Minibinder mutants against a DUF2147 domain-containing protein

The binder covers a surface made of strands and their adjoining loops, where hydrophobic side chains lie beside several arginines. The target is a DUF2147 domain-containing protein from Pseudomonadota, and the binder is a helical miniprotein of 66 residues.

Target sequence: MNAILMRVCSAALTSSLLMGASQDALAQDIHGIWRTEMTEEGYLEVNIEACDANLLCGTILRARDPQGNEQPYEHTGKRMIWDMVASGPTTWEDGEIWDPRRDRNFNSRMELSGDTLLVSGCVFRICQTQTWQRQL

Starting binder: QSFLSPEALKEVLEGKGEPFQILAFAYDNRDKLTKAELREIKQLMKENATKPMLDFMDELIEEAKQ

Folding the sequences together gives this model.
């Protein structure tokens, strides 16, 4: 039950900042509960919140099967994402994400677009990206 | 000569549907894998690997100490 499947994807992160108009967007809407990408086994609900000055972290709240029913899960309450640093109005980088299925950490990046969050795990410069959906 | 047993390497690589994970294994163990082992890993992951992944494996092979 569980696992985050990471897709092979190039992460095209533009370093262009939206000057002036987007400075307040750093706190916009990334906090809250996100559903990880659906797999045959279901998905996780992850709460993203500030965990230190200028850092975001994500904690596993619960696991659900593909029909949305809560499942017992041994990693409920564990931190899955940590040390994410804002790198632009809608982007975060230099953090880490833990893959519970493989018990392996990856360097991580995130990009927010409305109710979708692109979450990447990287091995050096090769990344795999999932699309997470805002819960509620 | 081989740093990893053939059985262990084959078991890790049987996940042909997850080339990113196979690449992660190769990267994590790059200092212990020979060029021949890295070429075998590259061959086993080719079914679903992207070109950037295969190019990265070529870099690992080039950089391997033996």
């Amino acid at each position: 039950m569980n696992a985050i499947l990471m897709r092979v994807c190039s992460a095209a992160l533009t370093s262009s900042l939206l000057m002036g108009a987007s400075q307040d967007a750093l706190a916009q809407d990334i906090h809250g509960i996100w559903r990880t990408e659906m797999t045959e086994e279901g998905y996780l609900e992850v709460n993203i919140e500030a965990c230190d000055a200028n850092l975001l972290c994500g904690t596993i709240l619960r696991a659900r099967d593909p029909q949305g029913n809560e499942q017992p899960y041994e990693h409920t309450g564990k931190r899955m994402i940590w040390d994410m640093v804002a790198s632009g109005p809608t982007t975060w980088e230099d953090g880490e994400i833990w893959d519970p299925r493989r018990d392996r950490n990856f360097n991580s990046r995130m990009e927010l677009s409305g109710d979708t969050l692109l979450v990447s795990g990287c091995v050096f410069r090769i990344c795999q990206t999932q699309t997470w959906q805002r819960q509620l | 000569q081989s740093f990893l047993s053939p059985e262990a390497l084959k078991e890790v690589l049987e996940g042909k549907g997850e080339p990113f994970q196979i690449l992660a294994f190769a990267y994590d163990n790059r200092d212990k894998l020979t060029k021949a082992e890295l070429r075998e890993i590259k061959q086993l992951m080719k079914e679903n690997a992207t070109k950037p992944m295969l190019d990265f494996m070529d870099e690992l092979i080039e950089e391997a100490k033996q």

Every structure and effect described here comes from computer modelling, and none is measured. Each mutant is compared with the parent sequence, meaning the best design up to that point. All swaps are in the binder.

1. What does F56Y do in helix 4? Prediction: The swap is tolerated, with about the same predicted binding. Tyrosine lies against the target's Phe124, Arg125 and Ile126 just as phenylalanine does, so there seems to be room for a hydroxyl. The binder's Leu23 loses touch with the target's Val123 at no evident cost. The parent sequence stays.

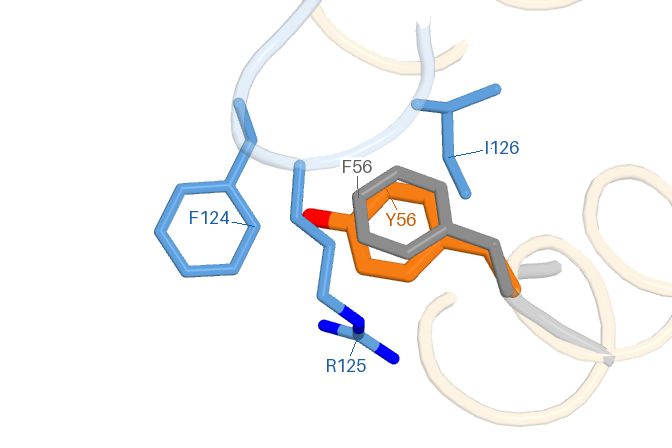
F56Y beside the target's Phe124, Arg125 and Ile126, with the old side chain gray, the new one orange and target residues blue. These views use one predicted model apiece and draw its polar contacts as dashes; the text counts only contacts that most of the models share.

2. How does L23H/P52E/F56L, spanning helices 2 and 4, fare? Prediction: This mutant is expected to be a much weaker binder and is dropped. In the parent sequence, Leu23 meets the target's Val123 and Ile126, Pro52 grazes Ile126, and Phe56 covers Phe124 through Ile126. The mutant cannot be placed reliably on the target. Polar groups near this greasy patch may be responsible, but no swap is tested alone.

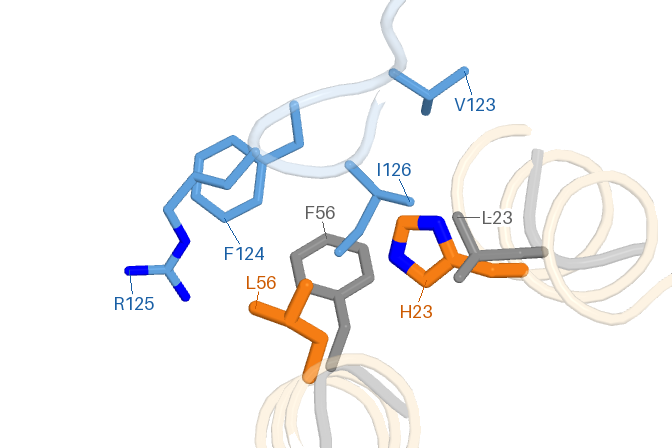
F56L and L23H with the target's Val123, Phe124, Arg125 and Ile126.

3. What about P52A by itself? Prediction: It is predicted to boost binding, and the mutant becomes the parent sequence. Alanine, like proline, only brushes the target's Ile126, so contacts do not explain the gain. Alanine may suit the backbone of helix 4 better.

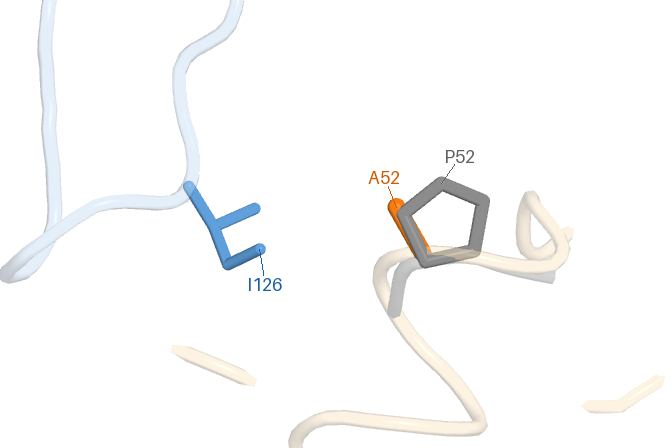
P52A near the target's Ile126.

4. What follows from E18L/F20I/F56R, in a loop and helices 2 and 4? Prediction: Predicted binding is sharply reduced, so the swaps are discarded. The binder's Glu18 originally forms a salt bridge with the target's Arg102 and a hydrogen bond with Gln128. Its Phe20 nestles among the target's Phe106, Cys122, Val123, Ile126, Cys127 and Gln128. The mutant has no dependable binding mode. Losing the acid, shrinking residue 20 and putting a positive charge near the target's Arg125 could each contribute.

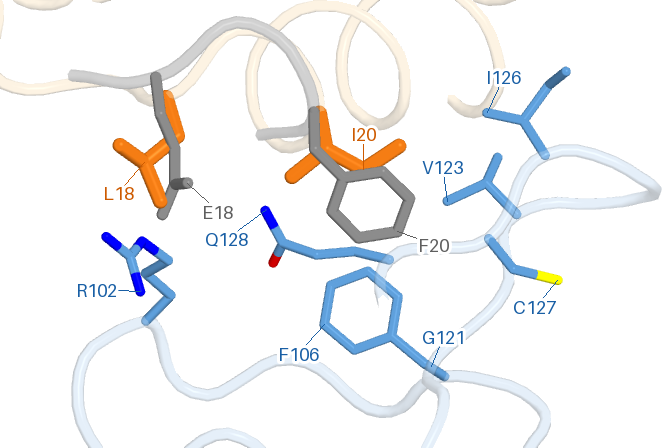
F20I and E18L, with the mutant overlaid on the earlier pose, near target residues including Arg102, Phe106, Ile126 and Gln128.

5. How does F20V/Y27W/F56L compare? Prediction: The combination is predicted to diminish binding and is not kept. Of the target residues surrounding Phe20, valine reaches only Gln128. Trp27 adds the target's Phe124 to the Val123 contact of Tyr27, and Leu56 keeps the partners of Phe56. The binder's Gln21 gains a hydrogen bond to the target's Asp99 and touches Phe106. The space left at position 20 is the likeliest cause, though it is not isolated.

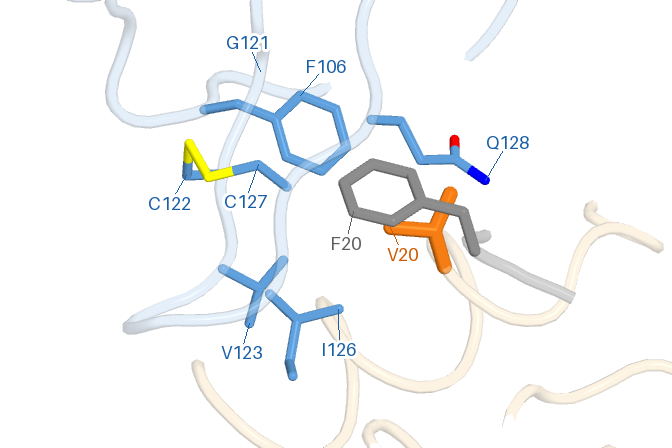
F20V amid the target's Phe106, Cys122, Val123, Ile126, Cys127 and Gln128.

6. What is the effect of E59R in helix 4? Prediction: It is predicted to be damaging, and the parent sequence stands. Glu59 forms a salt bridge with the target's Arg125, whereas Arg59 puts two positive charges close together. The binder's Phe56 also loses contact with Arg125. Repulsion in place of attraction probably accounts for the decline.

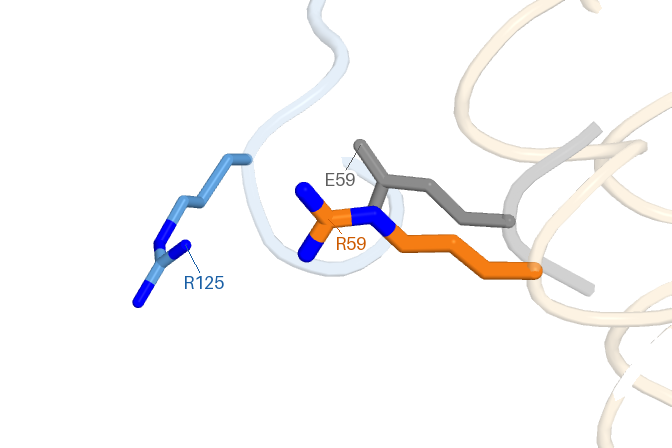
E59R next to the target's Arg125.

7. Where does E11K/Q43E, in helices 1 and 3, lead? Prediction: The pair is predicted to be advantageous and enters the parent sequence. Neither position consistently touches the target before or after. Charge interactions within the binder may matter, but the interface offers no explanation, and neither swap can be credited separately.

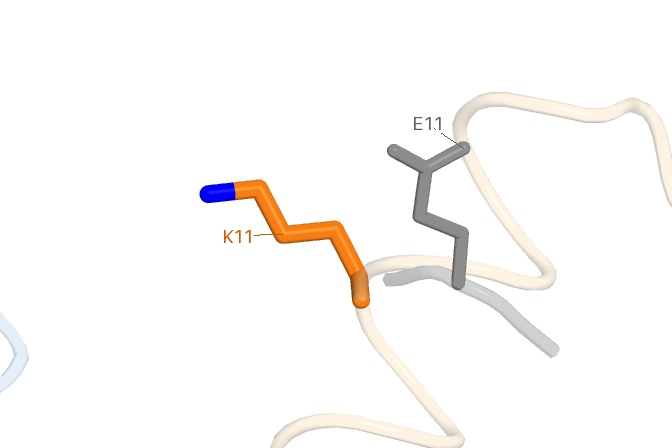
E11K, with the old binder overlaid on the new pose and no target residue near enough to draw.

8. What does F3I do in the N-terminal loop? Prediction: The mutant is expected to be a weaker binder and is set aside. Neither phenylalanine nor isoleucine has a lasting contact with the target here, so any cause is presumably indirect.

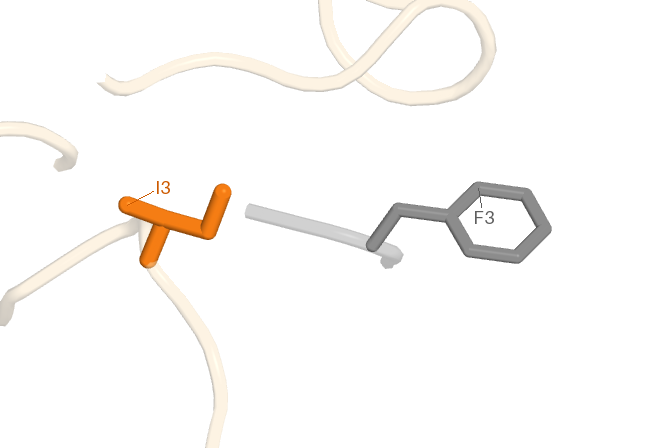
F3I, with the old binder superimposed on the new pose and no target residue in range.

9. How about D55E in helix 4? Prediction: Predicted binding is essentially unchanged, and the parent sequence remains. The swap lengthens the side chain while keeping its charge, and neither acid regularly engages the target.

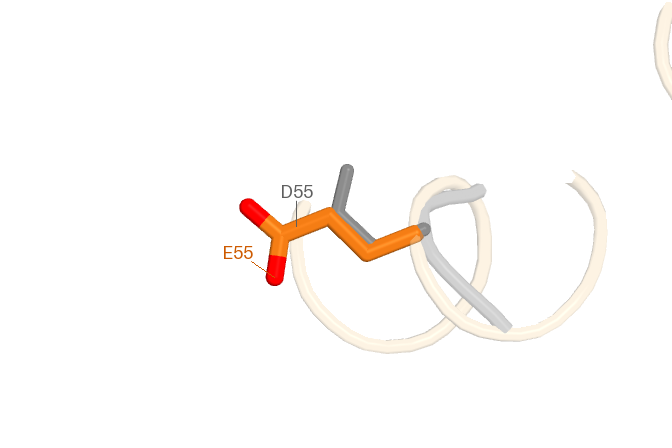
D55E, with no target residue close enough to show.

10. What happens with L23Q/A24V/Y27W, all in helix 2? Prediction: The set is predicted to be very damaging and is rejected. Unlike leucine, the polar Gln23 touches the target's Ile126 without reaching Val123. Val24 keeps alanine's contact with the target's Arg104 and adds Phe106, while Trp27 meets Val123 and Phe124, as tyrosine does in this comparison. The binder's Phe20 loses the target's Cys122, and its Phe56 loses Arg125. Extra bulk and polarity may together unsettle the helix's fit.

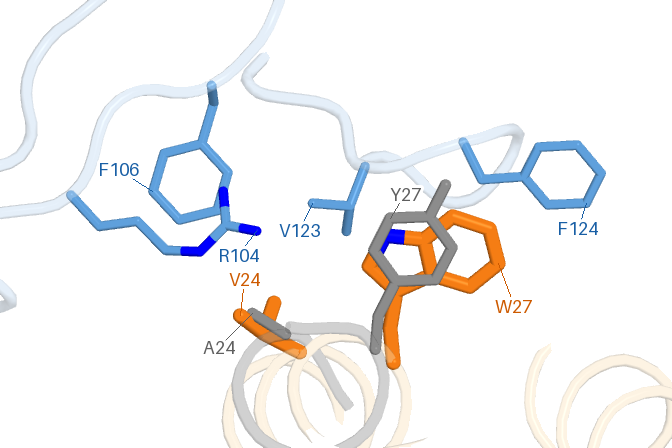
A24V and Y27W with the target's Arg104, Phe106, Val123 and Phe124.

11. What comes of A24F/M53W, in helices 2 and 4? Prediction: These swaps are predicted to diminish binding greatly and are not retained. In the parent sequence, Ala24 rests against the target's Arg104 and Met53 skims Ile126. No trustworthy complex emerges for the mutant. Either large ring might crowd the interface or the binder's own fold.

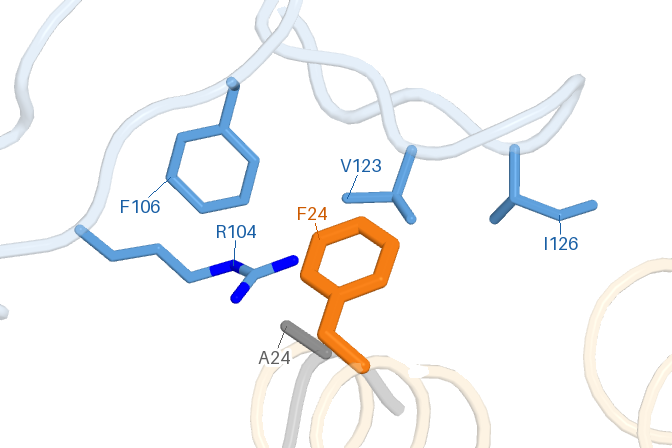
A24F near the target's Arg104, Phe106, Val123 and Ile126.

12. How does D28R in helix 2 perform? Prediction: Predicted binding is greatly reduced, so Asp28 stays. Its salt bridge with the target's Arg104 gives way to a hydrogen bond from Arg28 to the backbone of the target's Asn105. The binder's Gln21 gains a backbone hydrogen bond with Arg104, but Ala24 loses contact with that residue. The new bonds apparently cannot replace the charge pair.

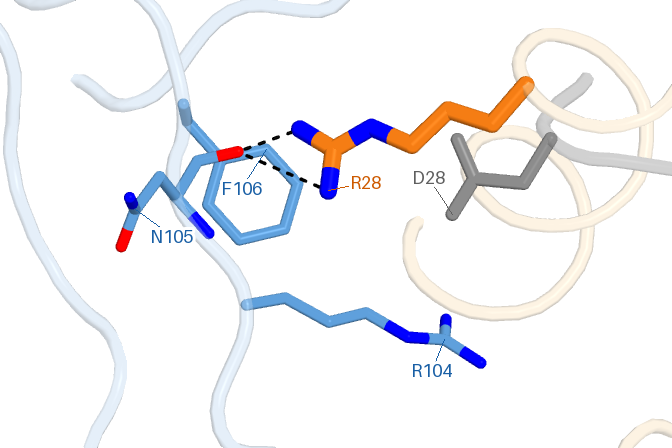
D28R beside the target's Arg104, Asn105 and Phe106.

13. What does K10E do in helix 1? Prediction: The swap is predicted to be tolerated, without displacing the parent sequence. Neither side chain stays in touch with the target, which may be why this charge reversal matters so little.

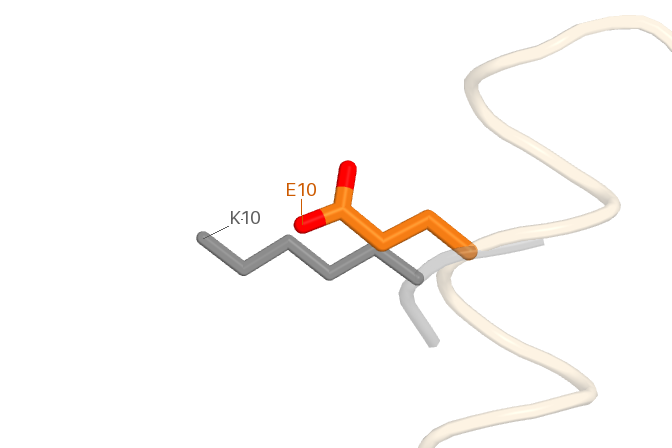
K10E, with no target residue near enough to appear.

14. And Q21F in helix 2? Prediction: Predicted binding is about the same, and glutamine is kept. Gln21 lies against the target's Arg102, and phenylalanine extends that contact to Phe106 and Gln128. The wider reach brings no clear gain, perhaps because it is offset by the loss of a polar group among polar neighbors.

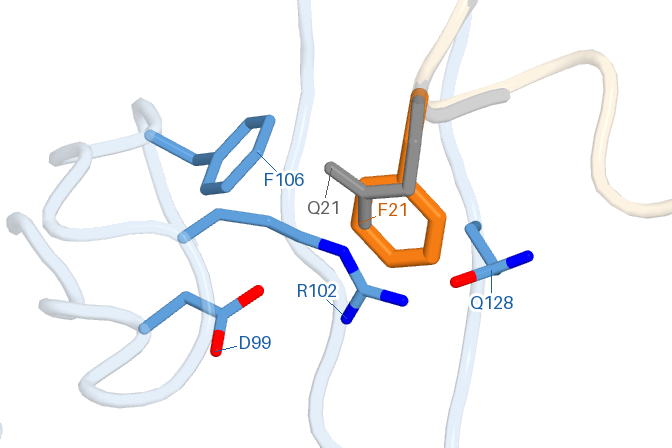
Q21F with the target's Asp99, Arg102, Phe106 and Gln128.

15. What results from F3I/G15L/R39I, in the N-terminal loop and helices 1 and 3? Prediction: Predicted binding is improved, and all three swaps pass into the parent sequence. Leu15 lightly touches the target's Arg102, where glycine has no regular contact. Positions 3 and 39 remain outside the interface. Since F3I alone is unfavorable, the benefit probably involves the other swaps or the combination. Leucine may steady helix 1 better than glycine, but this is not tested separately.

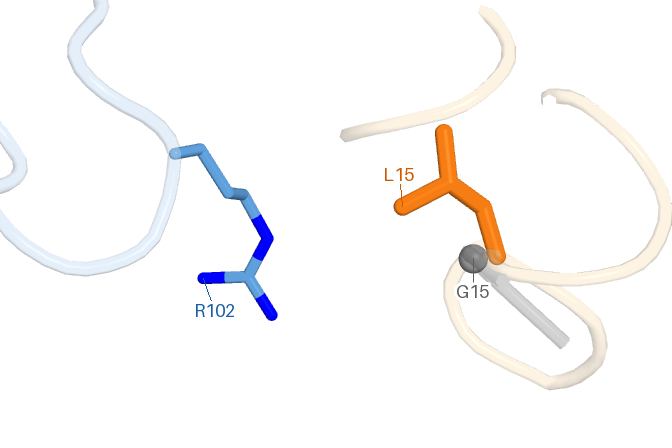
G15L near the target's Arg102.

16. How does M53L in helix 4 fare? Prediction: It is expected to give a weaker binder and is not adopted. Both side chains only graze the target's Ile126, but the binder's Leu23 loses contact with the target's Val123. That same loss is tolerated with F56Y, so it is an incomplete explanation. Unbranched methionine may simply fit better among the binder's helices.

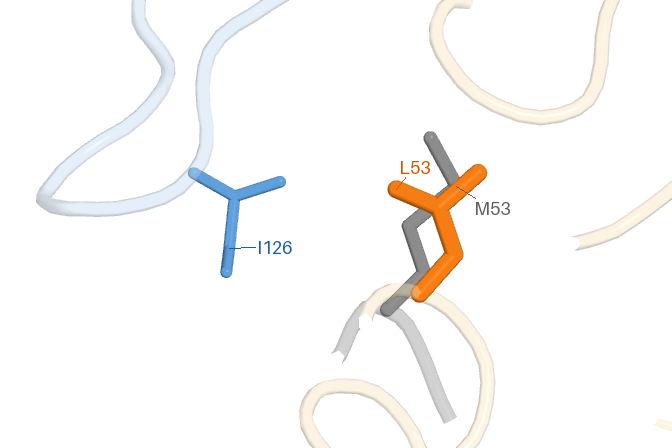
M53L near the target's Ile126.

17. What does F20Y/D28E/A52G do across helices 2 and 4? Prediction: It is predicted to be strongly damaging, leaving the parent sequence in place. The swaps add a hydroxyl to the closely surrounded Phe20, lengthen the acid paired with the target's Arg104, and remove the methyl group near its Ile126. The mutant's placement on the target is too uncertain to assign contacts or single out a cause.

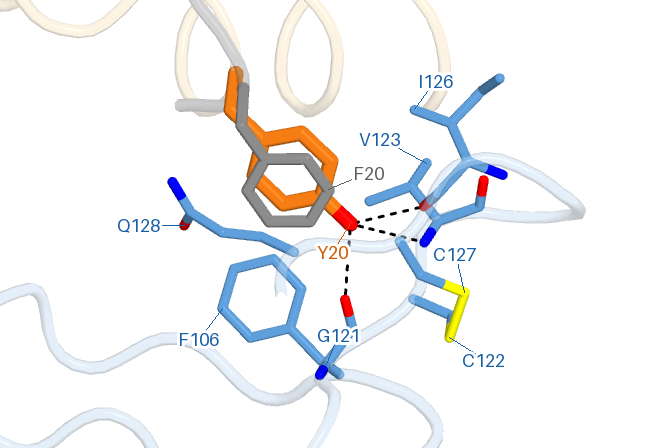
F20Y among the target's Phe106, Cys122, Val123, Ile126, Cys127 and Gln128.

The best design overall is mutant 15, which carries F3I/E11K/G15L/R39I/Q43E/P52A. It has a confidently modelled interface and is expected to be a much stronger binder than the starting design.

Final binder: QSILSPEALKKVLELKGEPFQILAFAYDNRDKLTKAELIEIKELMKENATKAMLDFMDELIEEAKQ

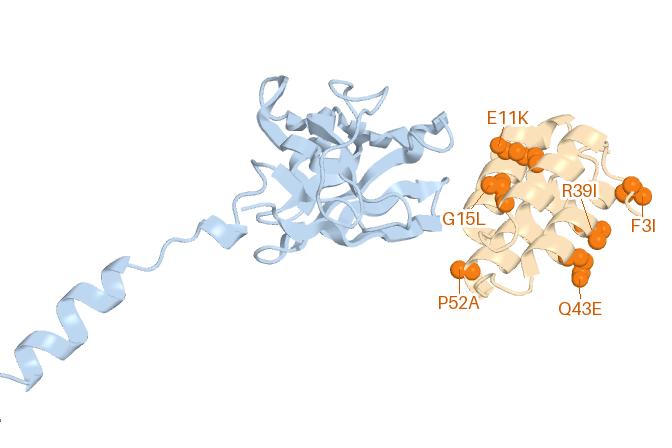
The whole final complex, with the target pale blue, the binder pale orange and side chains that differ from the start as orange spheres.

What the predictions favor for this target is a hydrophobic center flanked by acids. The binder's Phe20 fills the site around the target's Phe106 and Cys122, while Leu23, Tyr27 and Phe56 cover Val123, Phe124 and Ile126 between them. Tyrosine also serves at 56. The binder's Glu18, Asp28 and Glu59 pair with the target's Arg102, Arg104 and Arg125, respectively. A small Ala24, alanine at 52 and methionine at 53 complete the favored set, and position 21 accepts glutamine or phenylalanine.

The clearest things to avoid are charge reversals at 28 and 59. Replacing Phe20, making position 23 polar and enlarging position 24 also look risky, although that evidence comes only from combined swaps. The predicted gains all arise at the rim of the interface or away from it, with the central residues left intact.